Interviewer: The target is a putative G3BP-like protein from fungi, possibly just one domain of it: MADTHASLEMISWTFVQEYYSFLNKDPARLHRFYTKKSSFLHGHEGEMASLCVGQQEIHDKITKLDFRDCKVMVSNVDCQASANNGIVIMVLGEMSNNGGPSQKFVQTFFLAEQPKGYYVLNDIFRFLNEESDSEASESDEIP

The starting binder is a nanobody: QVQLVESGGGLVQPGRSLRLSCAASGYTVSDKLAAWYRQAPGKQRELVASINRDGSTLYADSVKGRFTISRDNGKNTVYLQMNSLKPEDTAVYYCNVEFYEYWGQGTQVTVSS

A model of the two together, with the target as the first chain:
């Protein structure tokens, strides 16, 4: 485990850079960050989303999300030491998939310790509703 | 099929230098994230230095100014130059390419007063 907060930040930034690099360049291998124990949730703010458990379900879901030249701009990476030498990481950023519109998101990772480093045990992703300056957001679906 | 082989470790006195090498085979490191980690007895493996695809580097505070990570694409090798070694640097050092994907076997560095 890292002995200082600066060490945790270094690990966390390194992980985040690598994760989104795979998302952009090689999404077919993104599931390798996860194991049979891992949980993955991907959805929009205020909507129901199904939990994927295990590397195969996570891979199938990632494939269905159809990442193509997905560009990510990270605005914040925060990290904290957590239980069992794990690391909690929260990412704020924007994501544009396949030339589409840029969407703000939050993604929370828990990196669990294993003999040769870390793996993603928990992954929670939500696209965020746009901050409204006109209150024009579509809200007839109640979370 | 992919192998990373570390070398250059050993027993040295404080203040001395060592250069670790990580030779890759079956795999090209030139456009990949590469890193050195270390693990002391009873402690967790910690990130020491990394070199990104574009050549930018990061260092743990405990080694800044003393250690330098570099890559020689012609030799398909990643290096860690360790200067001004301290007893606290004693650990097994591991080469890693692509965050936790490929690992070397580790090489022991012992700094003994």

Where do they meet?

Designer: The nanobody covers a helical face of the target that includes Ile11, Phe15, Glu18, Arg29 and Phe33, and reaches the stretch from Lys116 to Tyr118. Numbering is sequential along each chain, without an antibody scheme. All structures and outcomes here are predicted, and none is measured.

Interviewer: What does the first round's mutation, Y100I in CDR3, do?

Designer: It outperforms the start in silico and becomes the incumbent. Tyrosine lay against target Gly117 and Tyr118, whereas isoleucine meets Phe33 and Tyr119, perhaps fitting those rings more snugly. The binder's framework also gains contacts, with target Met10, Ile11 and Pro115.

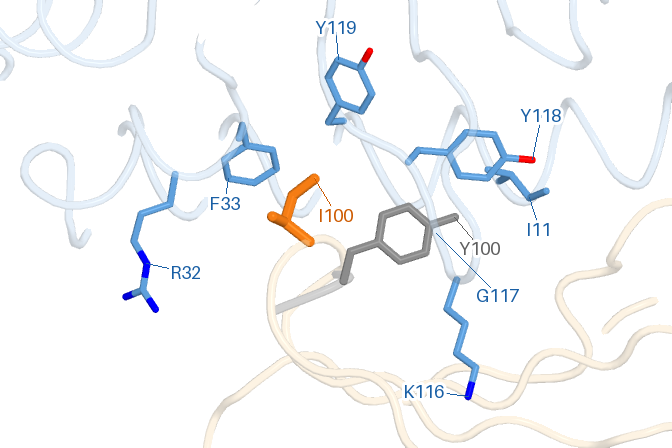
Y100I near target Phe33, Tyr118 and Tyr119, with the old side chain gray, the new orange and target residues blue. These views use one predicted model apiece and draw its polar contacts as dashes; the text follows the consensus of the predictions, so the two can differ.

Interviewer: And N52L with Y59D, in CDR2?

Designer: Computed binding drops sharply, and no reliable pose emerges. The original residues only grazed target Gln17 and Met10 respectively, which explains little, and neither mutation can be blamed separately.

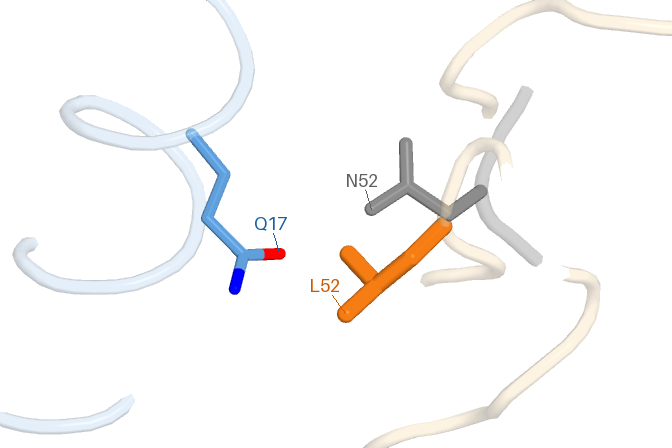
N52L beside target Gln17.

Interviewer: What about F99I with I100L, in CDR3?

Designer: The pair is far inferior by the score, leaving the binder's placement uncertain. Binder Phe99 was nestled among target Ile11, Thr14, Phe15, Glu18, Leu111 and Tyr118. Isoleucine may underfill that space, but the neighboring position changes too.

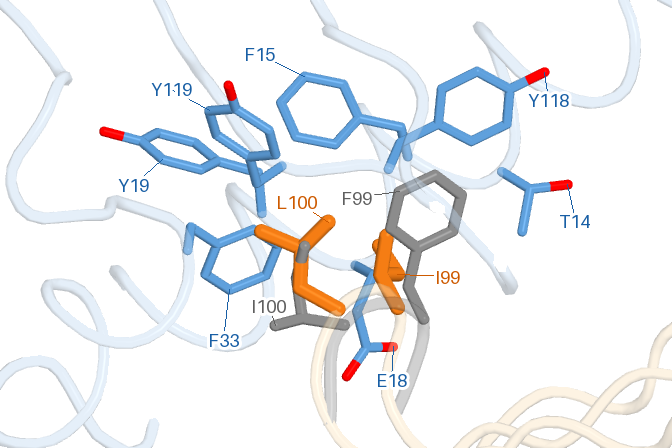
F99I and I100L, laid onto the earlier pose, near target Phe15, Phe33 and Tyr119.

Interviewer: How does E98D fare, also in CDR3?

Designer: It underperforms in silico. The shorter acid stays against target Phe22 and near the like-charged Glu18, but loses glutamate's salt bridge to Arg29. Other contacts go too, including binder Phe99's with target Tyr118.

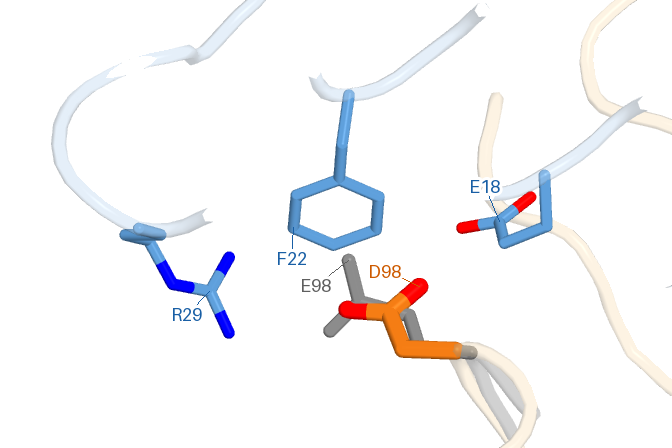
E98D with target Glu18, Phe22 and Arg29.

Interviewer: What happens with R53N, in CDR2?

Designer: Computed binding goes down steeply. Arginine formed a salt bridge with target Glu18 and a hydrogen bond with Ser21. Asparagine, short and neutral, keeps no lasting contact, and binder Leu47 slips off target Ile11.

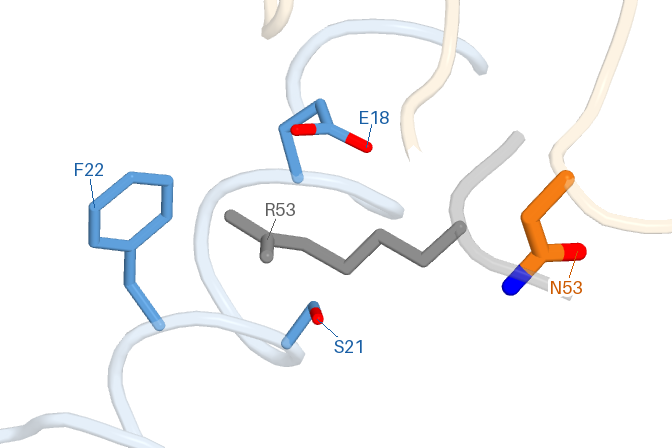
R53N with target Glu18, Ser21 and Phe22.

Interviewer: And R53S?

Designer: Serine is inferior by the score, though less so than asparagine. It forfeits the same bonds, and binder Leu33 leaves target Thr14. Both results suggest that arginine's reach and charge matter, though the contacts don't explain the gap between them.

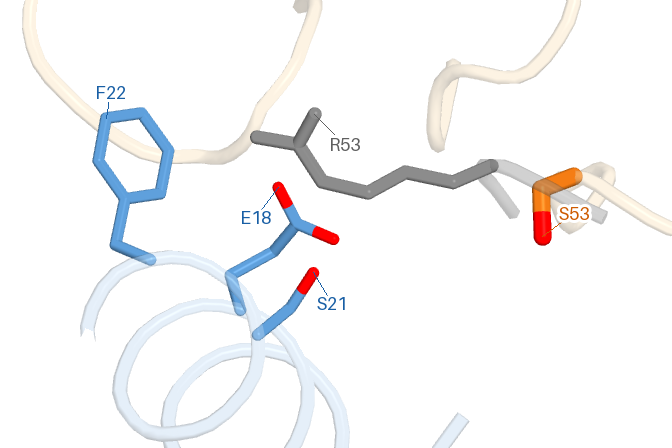
R53S with target Glu18, Ser21 and Phe22.

Interviewer: What comes of L33K, in CDR1?

Designer: It underperforms badly in silico, with no dependable binding arrangement. Leucine rested against target Thr14 and Glu18. Lysine might seem a partner for that glutamate, but burying its charge probably costs more than any pairing returns.

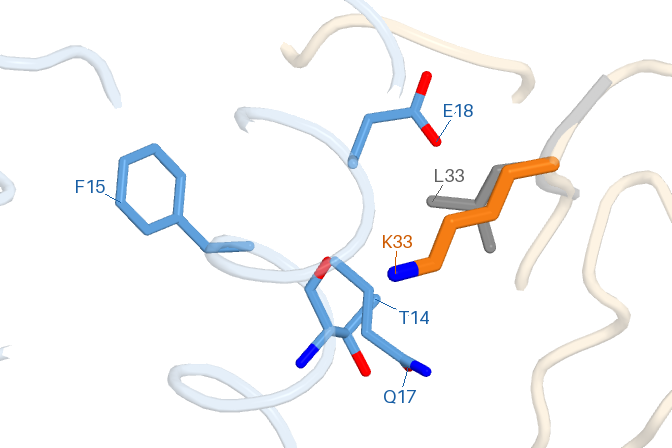
L33K, laid onto the earlier pose, near target Thr14 and Glu18.

Interviewer: Next, F99L with Y102W, in CDR3?

Designer: Computed binding falls a long way, and the complex cannot be modelled with confidence. Binder Phe99 was well embedded, while Tyr102 only brushed target Arg32. That makes position 99 the likelier cause, although this round cannot separate them.

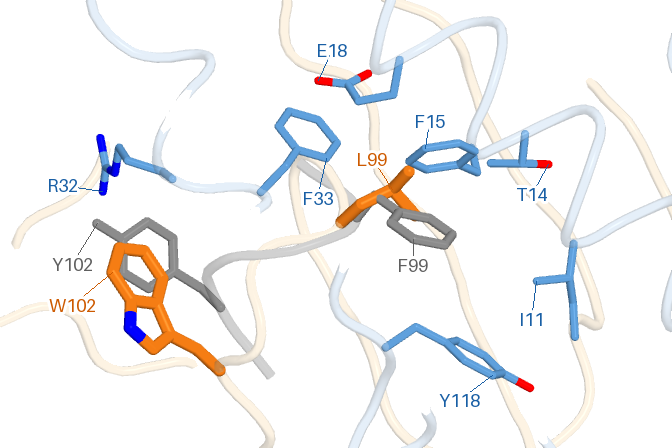
F99L and Y102W, laid onto the earlier pose, near target Phe15 and Arg32.

Interviewer: And F99L alone?

Designer: It too is far inferior by the score, again without a trustworthy pose, so this mutation suffices for a large loss. Leucine is hydrophobic, but apparently cannot replace the broad, flat ring against target Ile11 and Phe15.

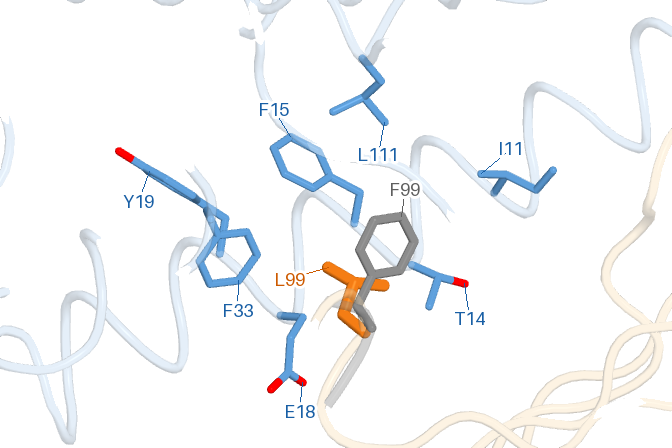
F99L, laid onto the earlier pose, near target Ile11, Phe15 and Leu111.

Interviewer: What about F99W?

Designer: Tryptophan underperforms in silico, though less severely than leucine. It keeps target Ile11, Phe15 and Glu18 and gains Phe33, but gives up Thr14, Leu111 and Tyr118. Binder Ile100's added contacts with target Phe22 and Arg32 don't compensate. The larger ring seems an imperfect fit.

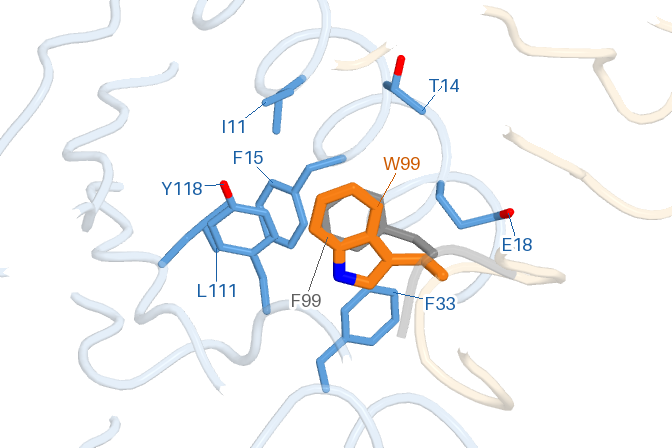
F99W among target Ile11, Phe15, Phe33 and Tyr118.

Interviewer: How do K32R in CDR1 and L58M in CDR2 do together?

Designer: Computed binding goes up, and both join the incumbent. Neither residue at binder position 32 holds a steady contact. At 58, leucine touched target Met10, while flexible methionine reaches Trp13 and Thr14. Binder Asn52 gains a hydrogen bond to target Gln17, although the framework contacts gained in round one disappear. Methionine is a plausible contributor, but neither mutation is isolated.

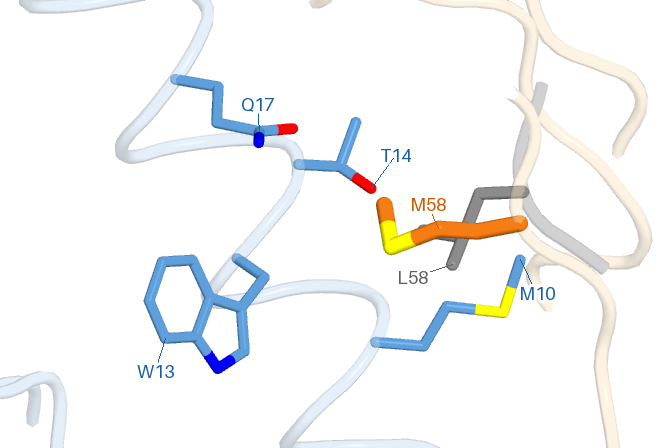
L58M with target Met10, Trp13, Thr14 and Gln17.

Interviewer: What does E98D do on this background?

Designer: By the score, it is inferior again. This time the salt bridge to target Arg29 survives, so breaking it cannot explain both results. In both, binder Phe99 loses target Tyr118, suggesting that the shorter acid shifts the loop.

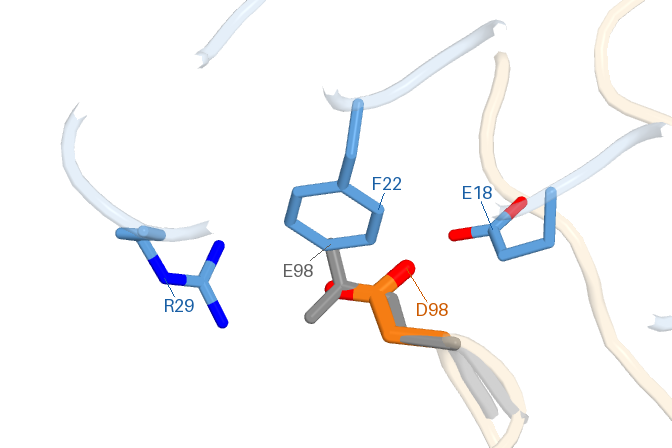
E98D with target Glu18, Phe22 and Arg29.

Interviewer: And E101Y, in CDR3?

Designer: It underperforms heavily in silico. Tyrosine still lies against target Arg32 but cannot make glutamate's salt bridge. The pose moves, and binder Asn52 loses its bond to target Gln17. The charge pair probably helps position the nanobody.

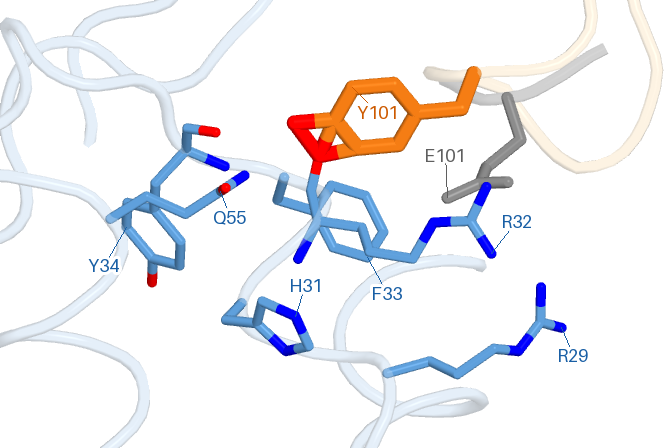
E101Y near target Arg29, Arg32 and Phe33.

Interviewer: What is the result of R53Y?

Designer: A large fall in computed binding. Tyrosine keeps contact with target Ser21 and adds Lys25, but the salt bridge to Glu18 is gone. Binder Glu98 no longer sits close to that acid, yet this doesn't rescue the design. Bulk evidently cannot stand in for positive charge.

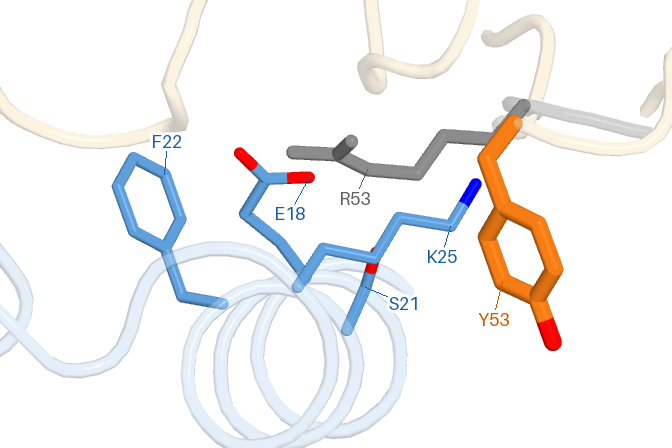
R53Y with target Glu18, Ser21 and Lys25.

Interviewer: And S50T, in CDR2?

Designer: Threonine is superior by the score and is carried forward. Like serine, it only skims target Met10 and Thr14, while binder Ile100 gains contact with target Arg32. The extra methyl may steady local packing, but the contacts offer no clear explanation.

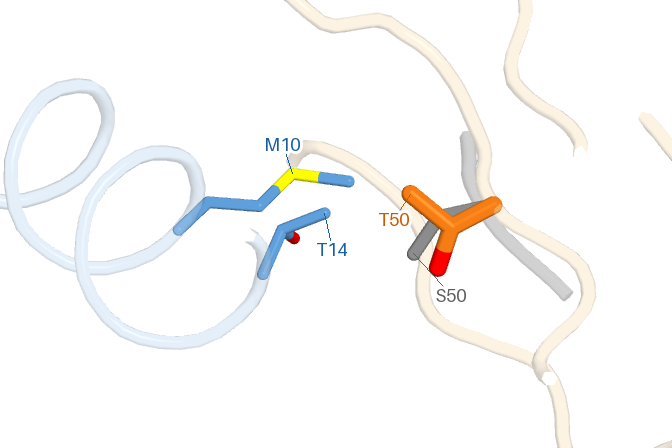
S50T beside target Met10 and Thr14.

Interviewer: What about T50D?

Designer: Computed binding plunges, and no convincing pose remains. Serine and threonine are both neutral, whereas aspartate would put a charge beside target Met10 and Thr14, probably with little water or any partner to stabilize it.

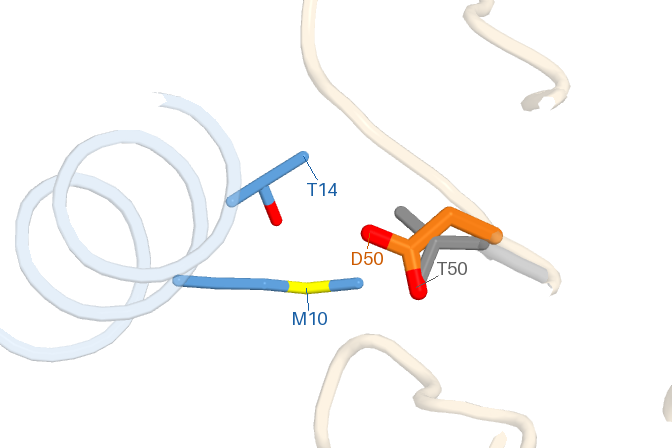
T50D, laid onto the earlier pose, beside target Met10 and Thr14.

Interviewer: How does F99W fare against the current incumbent?

Designer: Once more it underperforms in silico. Tryptophan holds target Thr14, Phe15 and Glu18 and gains Phe33, but loses Ile11 and Tyr118. On both backgrounds it trades Tyr118 for Phe33, suggesting that the bigger ring must sit differently.

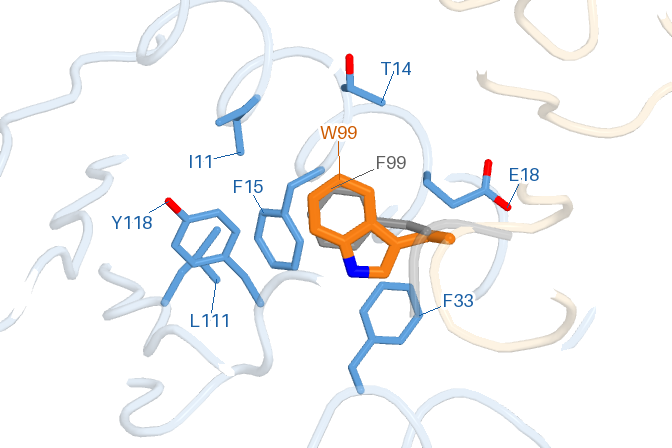
F99W among target Ile11, Phe15, Phe33 and Tyr118.

Interviewer: Which design comes out best overall?

Designer: The one carrying K32R, S50T, L58M and Y100I. It is far superior to the start by the score, and its interface is predicted confidently. Its sequence is: QVQLVESGGGLVQPGRSLRLSCAASGYTVSDRLAAWYRQAPGKQRELVATINRDGSTMYADSVKGRFTISRDNGKNTVYLQMNSLKPEDTAVYYCNVEFIEYWGQGTQVTVSS

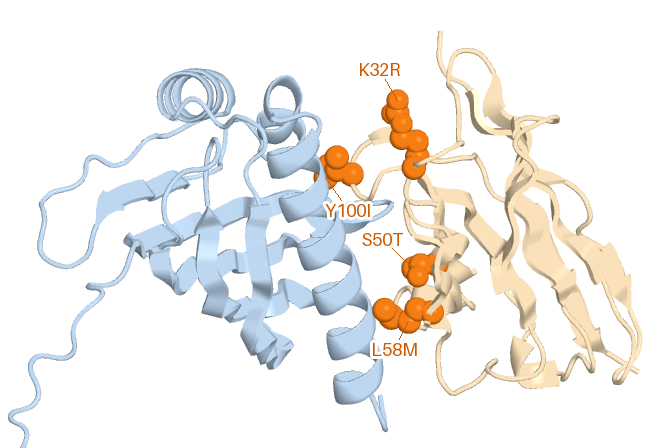
The final complex, with the target pale blue, the binder pale orange and the mutated side chains as orange spheres.

Interviewer: So what does this target want from a binder?

Designer: The predictions favor a hydrophobic center flanked by complementary charges. At the center, they favor phenylalanine at binder position 99, against target Ile11, Phe15 and Tyr118, and isoleucine over tyrosine at 100, against Phe33 and Tyr119. Binder Leu33 covers target Thr14, with a small, neutral threonine nearby at 50.

Around these, they favor binder Arg53 for target Glu18, and binder Glu98 and Glu101 for target Arg29 and Arg32. Binder Met58 and Arg32 are supported only as a pair; in the final model the methionine touches target Met10, and the arginine sits near the like-charged target Arg29. Framework residues Gln44, Leu47 and Trp103 also make contact but are untested.

The predictions argue against leucine or tryptophan at 99, shortening the acid at 98, removing the charge at 53 or 101, and introducing lysine at 33 or aspartate at 50.